# A nanobody against ABC-three component system middle component 6

The surface this nanobody covers is built mostly from helices, with strand and loop residues along its edge, and it mixes hydrophobic side chains with polar and charged ones. It belongs to ABC-three component system middle component 6 from Mycoplasmopsis primatum, and the sequence shown may be one domain of that protein. All structures and outcomes here are predicted, and none comes from an experiment.

Target: MILPNKYIYLTESYYGLGALILQIIGKKKMTIDVIWEKFKEKYTPDNIYSFPNLQKILCTLIFLFTIKILNVNDKGEIYNENLEFNNL

Starting nanobody: QVKLEESGGGLVQAGRSLRLSCAASEHLSSFFAMGWFRQAPGKERESVAVITISKDSTSYADSVKGRFTISRDNAKKTLYLQMNSLKPEDTAVYYCAALSRSSNGRPSWGQGTQVTVSS

Numbering runs sequentially along each chain, without an antibody scheme. The target's helices present I32, D33, L54, Q55, L58, I62, F65 and T66, with V72, D74 and G76 nearby in strand and loop.

Substitutions are always in the nanobody. Each round modifies the template, the best design so far, and only a variant that outperforms it is carried forward.

## Round 1: R101K + G105S + P107I

R101K + G105S + P107I, all in CDR3, underperforms in silico. Lysine still meets target G76, serine grazes F65 and V72 as glycine does, and isoleucine inherits proline's contact with I62. Nanobody S59 loses its hydrogen bond to target Q55, but these small differences single out no substitution.

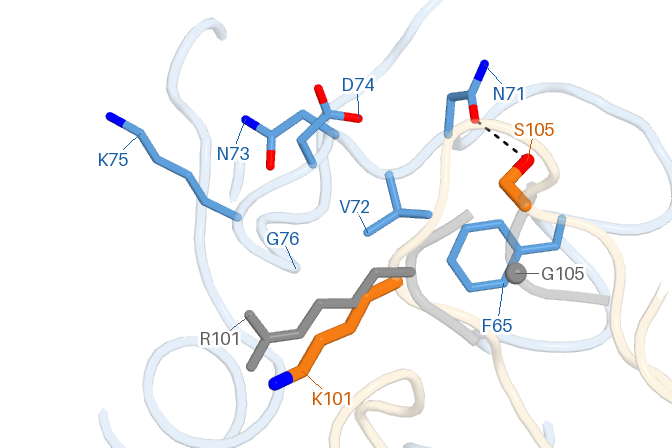
R101K and G105S near target F65, V72 and G76, with old side chains gray, new ones orange and target residues blue. The close-ups each come from a single predicted structure, whose polar contacts are dashed; the text follows the consensus of the predictions, so the two can differ.

## Round 2: K55Q + L99Q

K55Q + L99Q is computed to be strongly unfavorable. In the template, CDR2's K55 lies against target D33 and CDR3's L99 against I62; the variant has no reliable placement. Removing a positive charge beside an acid, or putting an amide against a hydrocarbon, could each be responsible.

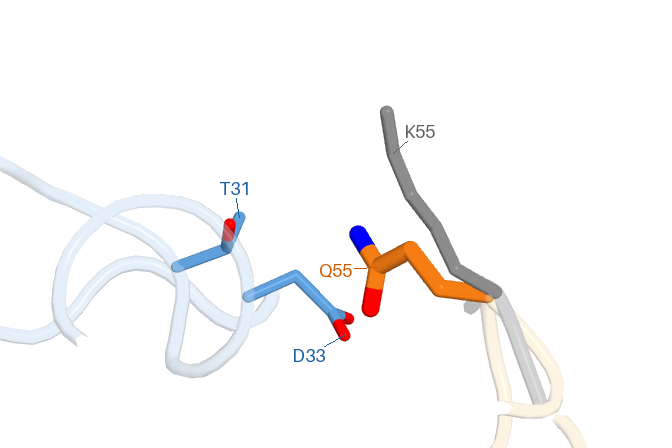
K55Q near target T31 and D33, with the variant overlaid on the template's pose.

## Round 3: T52N

On its own, T52N in CDR2 underperforms badly in silico. Threonine touches target I32 and D33 and hydrogen-bonds to D33, whereas asparagine yields no dependable pose. Threonine's compact pairing of methyl and hydroxyl probably suits this half-hydrophobic, half-acidic spot.

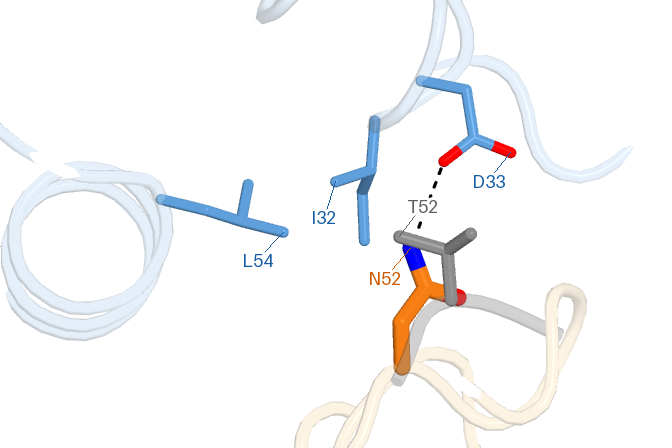
T52N beside target I32, D33 and L54.

## Round 4: N104Y + G105M

The CDR3 pair N104Y + G105M is computed to be unfavorable. Methionine reaches target F65, but tyrosine gives up asparagine's hydrogen bond to N71 and only brushes the surface. Nanobody F32 trades F65 for G76, and T52 leaves I32, suggesting that the added bulk disturbs existing packing.

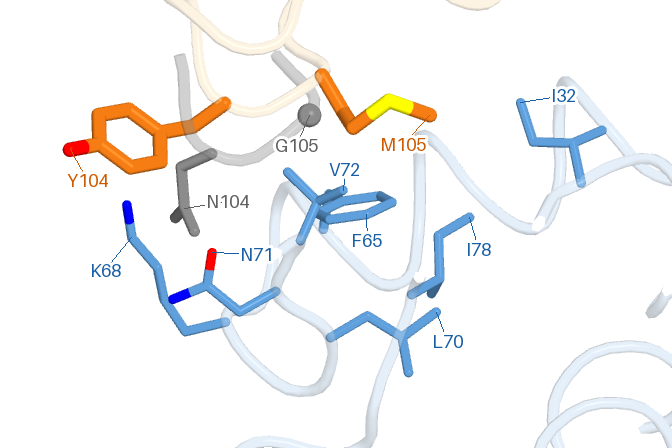
N104Y and G105M near target F65, N71 and V72.

## Round 5: V50L + N104K

With V50L + N104K, the design underperforms in silico. In CDR2, valine spans target L54, Q55 and L58, while leucine misses L54. Lysine touches N71 without asparagine's hydrogen bond. Nanobody V48, S59 and Y60 also lose hydrogen bonds to target Q55, so either substitution may contribute.

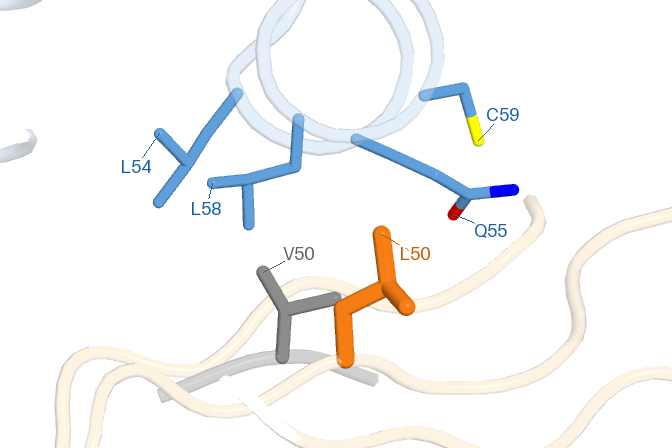
V50L among target L54, Q55 and L58.

## Round 6: G105A + R106K

G105A + R106K in CDR3 is computed to be highly unfavorable. The original residues only skim the target, glycine at F65 and V72 and arginine at T66, yet the variant cannot be placed with confidence. Contacts do not explain this, though the loop may need glycine's backbone freedom.

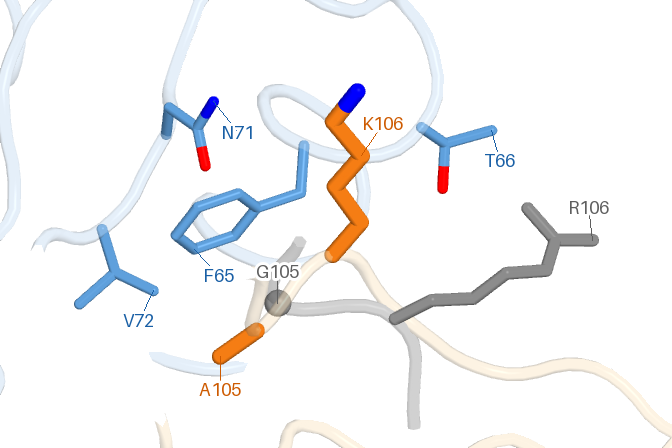
G105A and R106K near target F65, T66 and V72.

## Round 7: T52E + R106N

T52E + R106N underperforms by a wide margin in silico. No trustworthy pose emerges. Glutamate would put a negative charge where threonine hydrogen-bonds to target D33, a plausible source of repulsion, although replacing the arginine near T66 may also matter.

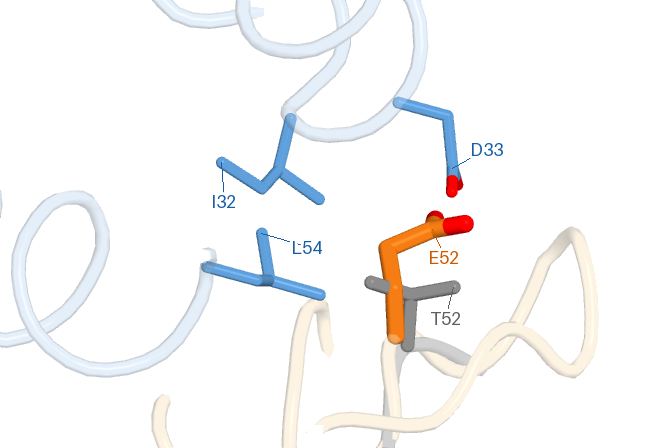
T52E near target I32 and D33, with the variant superimposed on the template's pose.

## Round 8: T52H

The computed effect of T52H is sharply unfavorable. Threonine's contacts with target I32 and D33 give way to an uncertain placement. Histidine can donate a hydrogen bond, but its ring is probably the wrong size and shape for this spot.

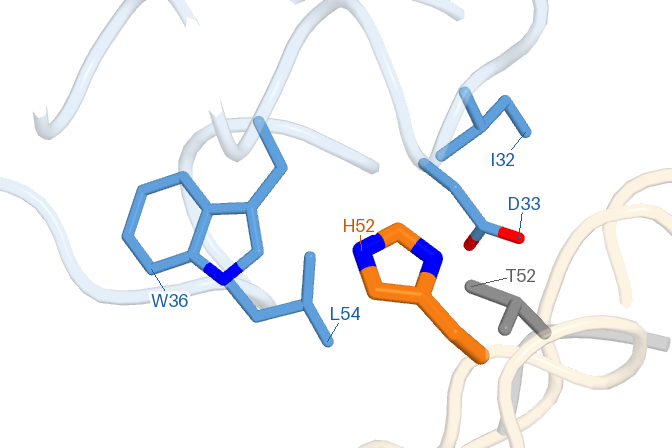
T52H beside target I32, D33 and W36.

## Round 9: F32L

F32L in CDR1 outperforms the template in silico and is carried forward. Phenylalanine rests against target F65 and V72, and leucine against V72 and G76. The smaller hydrophobic side chain may fit the strand surface better. The gain comes despite framework S47 and V48 losing backbone hydrogen bonds to target Q55.

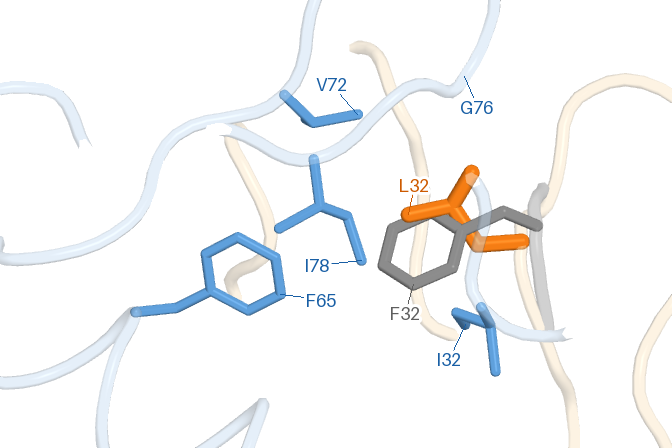
F32L among target F65, V72 and G76.

## Round 10: V50R + P107N

V50R + P107N is computed to be very unfavorable. The template sets valine against target Q55 and L58 and proline against I62, while the variant finds no convincing pose. Both substitutions bring polar groups to a largely hydrophobic surface, where shedding their water would probably be costly.

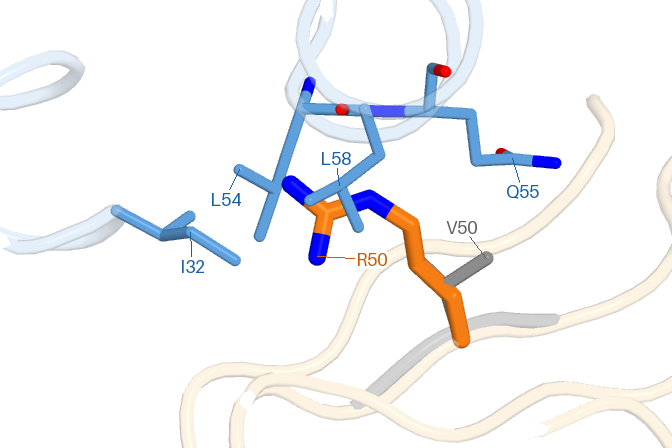
V50R near target L54, Q55 and L58, with the variant overlaid on the template's pose.

## Round 11: L99I + N104P

L99I + N104P in CDR3 is computed to be favorable and becomes the template. Isoleucine keeps leucine's contact with target I62. Proline settles against F65 and V72, which asparagine only grazes in the preceding template.

Nanobody L32 now reaches F65 and the G105 backbone hydrogen-bonds to target T66, although S59 lets go of Q55. Proline may supply both a nonpolar surface and a stiffer loop, but this round cannot separate the substitutions.

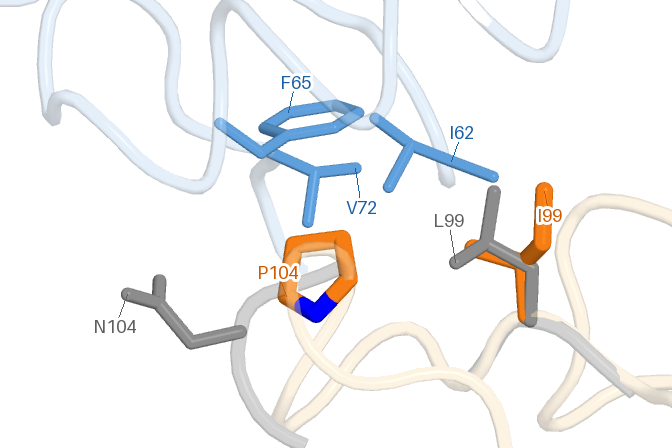
N104P and L99I near target I62, F65 and V72, with the old binder laid over the new pose.

## Round 12: I99R + P104N

In silico, I99R + P104N underperforms severely. Isoleucine covers target I62 and proline covers F65 and V72; with their replacements, the pose is unreliable. Earlier templates accommodate N104, so a charged arginine facing I62 is the likelier cause.

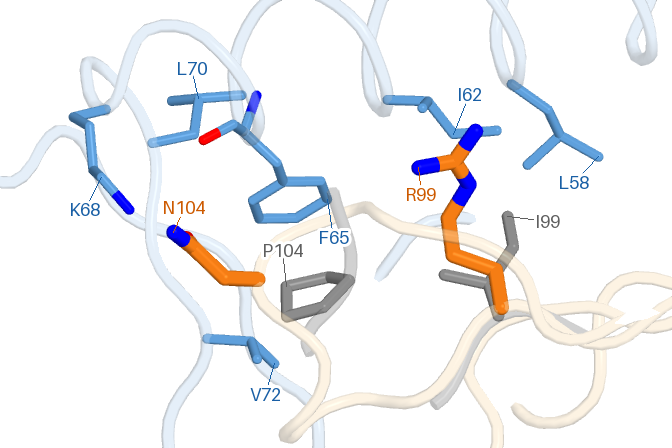
P104N and I99R near target I62, F65 and V72, with the variant placed on the template's pose.

## Round 13: T52S + P104G

T52S + P104G is computed to be markedly unfavorable. Serine keeps the hydrogen bond to target D33 but loses threonine's packing against I32 and D33. Glycine makes only glancing contact with F65 and V72, and the bond from nanobody G105 to T66 disappears. Both substitutions remove nonpolar surface, which may explain the drop.

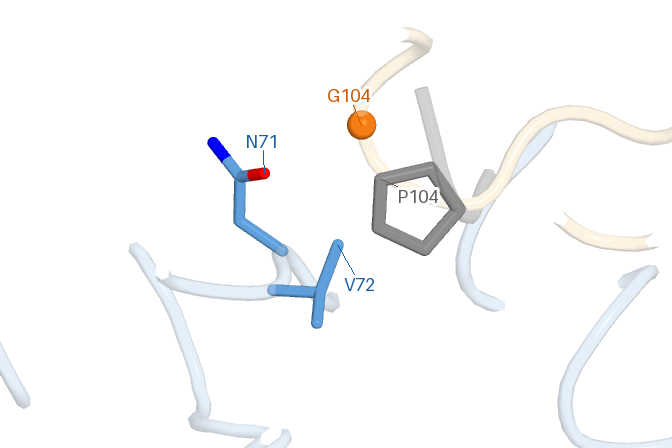
P104G near target N71 and V72, with the old binder laid over the new pose.

## Round 14: S59T

The CDR2 substitution S59T underperforms in silico. Both residues touch target L54, but nanobody V50 loses its own contact with L54, while framework F37 picks up Q55. The extra methyl may nudge the neighboring packing out of place.

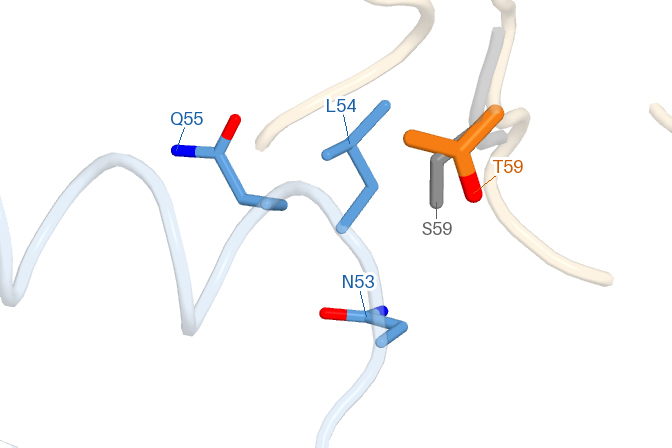
S59T beside target N53, L54 and Q55.

## Round 15: A33G + T58S + G105P

A33G + T58S + G105P, spread across the CDRs, underperforms heavily in silico. Glycine loses alanine's contact with target L58, while position 58 of the nanobody stays marginal at L54. The new proline meets F65 and V72, but the backbone hydrogen bond to T66 is gone and P104 leaves F65. Either the missing methyl or the constrained loop could be costly.

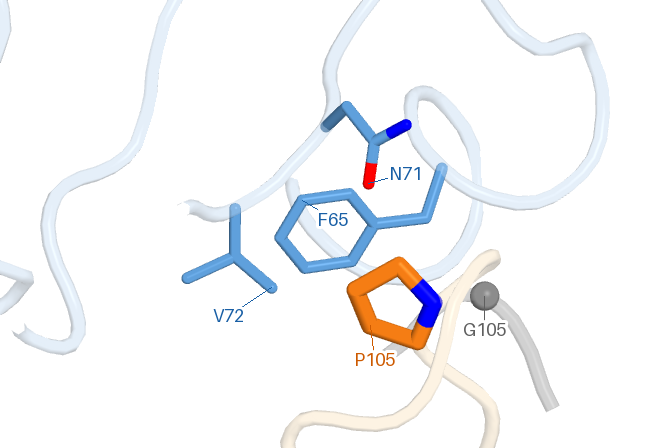
G105P near target F65, N71 and V72, with the old binder superimposed on the new pose.

## Round 16: F31L + R101K + S102R

F31L + R101K + S102R is computed to be favorable, and all three are carried forward. Lysine preserves arginine's hydrogen bond to the target D74 backbone and its contact with G76, and adds packing against D74, an acid that suits its charge.

Neither position 31 in CDR1 nor 102 in CDR3 touches the target consistently, before or after. Lysine offers the visible change, but it also appears in the unfavorable round 1, and its share of the gain is unknown.

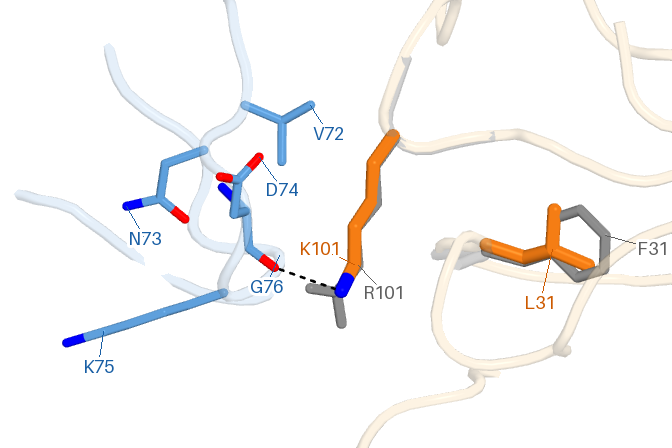
R101K and F31L, shown with target V72, D74 and G76.

## Round 17: T52E + P104L

T52E + P104L underperforms greatly in silico. The template's contacts with target I32, D33, F65 and V72 give way to an unresolved pose. Glutamate again would face D33, so the result says little about leucine at 104.

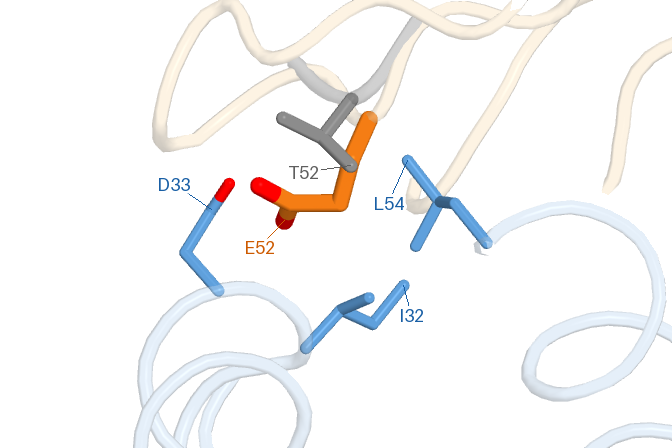
T52E near target I32 and D33, with the variant overlaid on the template's pose.

## Round 18: I99L

I99L is computed to be roughly neutral, and the template keeps isoleucine. Either isomer lies against target I62, and a new backbone hydrogen bond from nanobody K55 to D33 brings no clear benefit. This suggests that N104P supplies most of the gain in round 11.

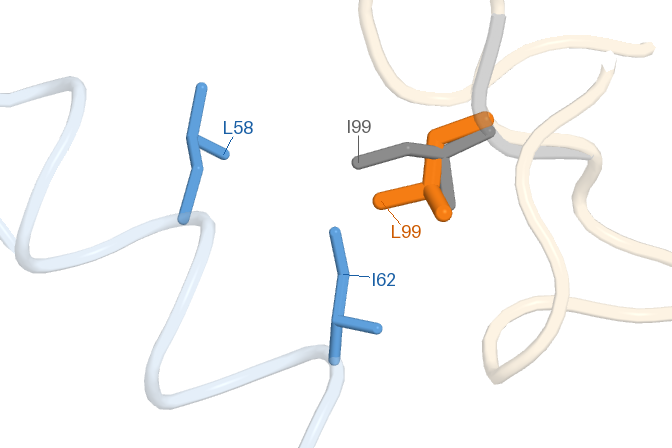
I99L beside target L58 and I62.

## Round 19: T52F

T52F is computed to be deeply unfavorable. The nanobody adopts a different pose, with phenylalanine against target I62, F65 and V72, whereas threonine sits at I32 and D33. The ring presumably cannot fit the original spot and has no hydroxyl to offer D33.

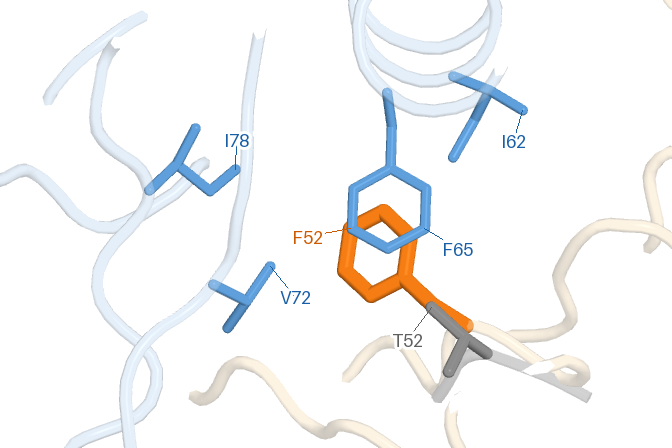
T52F near target I62, F65 and V72, with the old binder laid over the new pose.

## The final design

The best design is the round 16 template, carrying F31L + F32L + L99I + R101K + S102R + N104P. It far outperforms the starting nanobody in silico, and its interface is predicted with confidence.

Final nanobody: QVKLEESGGGLVQAGRSLRLSCAASEHLSSLLAMGWFRQAPGKERESVAVITISKDSTSYADSVKGRFTISRDNAKKTLYLQMNSLKPEDTAVYYCAAISKRSPGRPSWGQGTQVTVSS

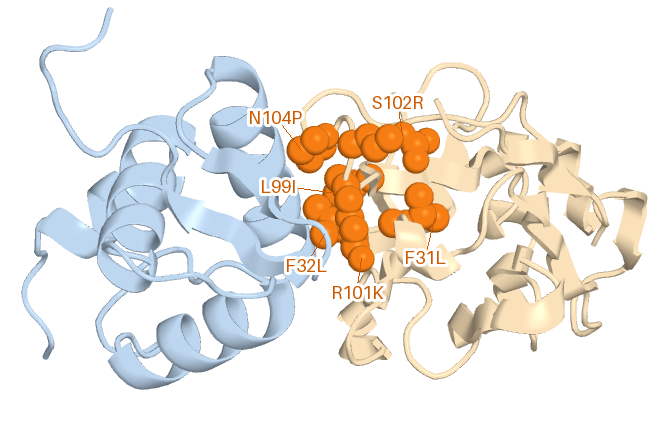
The final complex, with the target pale blue, the binder pale orange and side chains that differ from the start as orange spheres.

## What this target wants

Around target I32 and D33, the predictions favor nanobody T52, supported by hydrogen bonds from S54 and S57 and contact from K55. Every variant replacing T52 fares far worse, including the single substitutions to asparagine, histidine and phenylalanine.

Along the hydrophobic stretch, they favor modest nonpolar side chains: V50 and A33 at target L58, isoleucine or leucine at 99 alongside P107 at I62, and L32 and P104 at F65 and V72. At the edges, the preferred design has a small S59 by target L54, K101 by D74, and G105 hydrogen-bonding through its backbone to T66. Several hydrogen bonds to target Q55 appear dispensable.

The predictions argue against acid or bulk at nanobody position 52 and threonine at 59. They also discourage polar or charged residues at 50, 99 and 107, and any replacement of G105, though that evidence comes only from combined substitutions.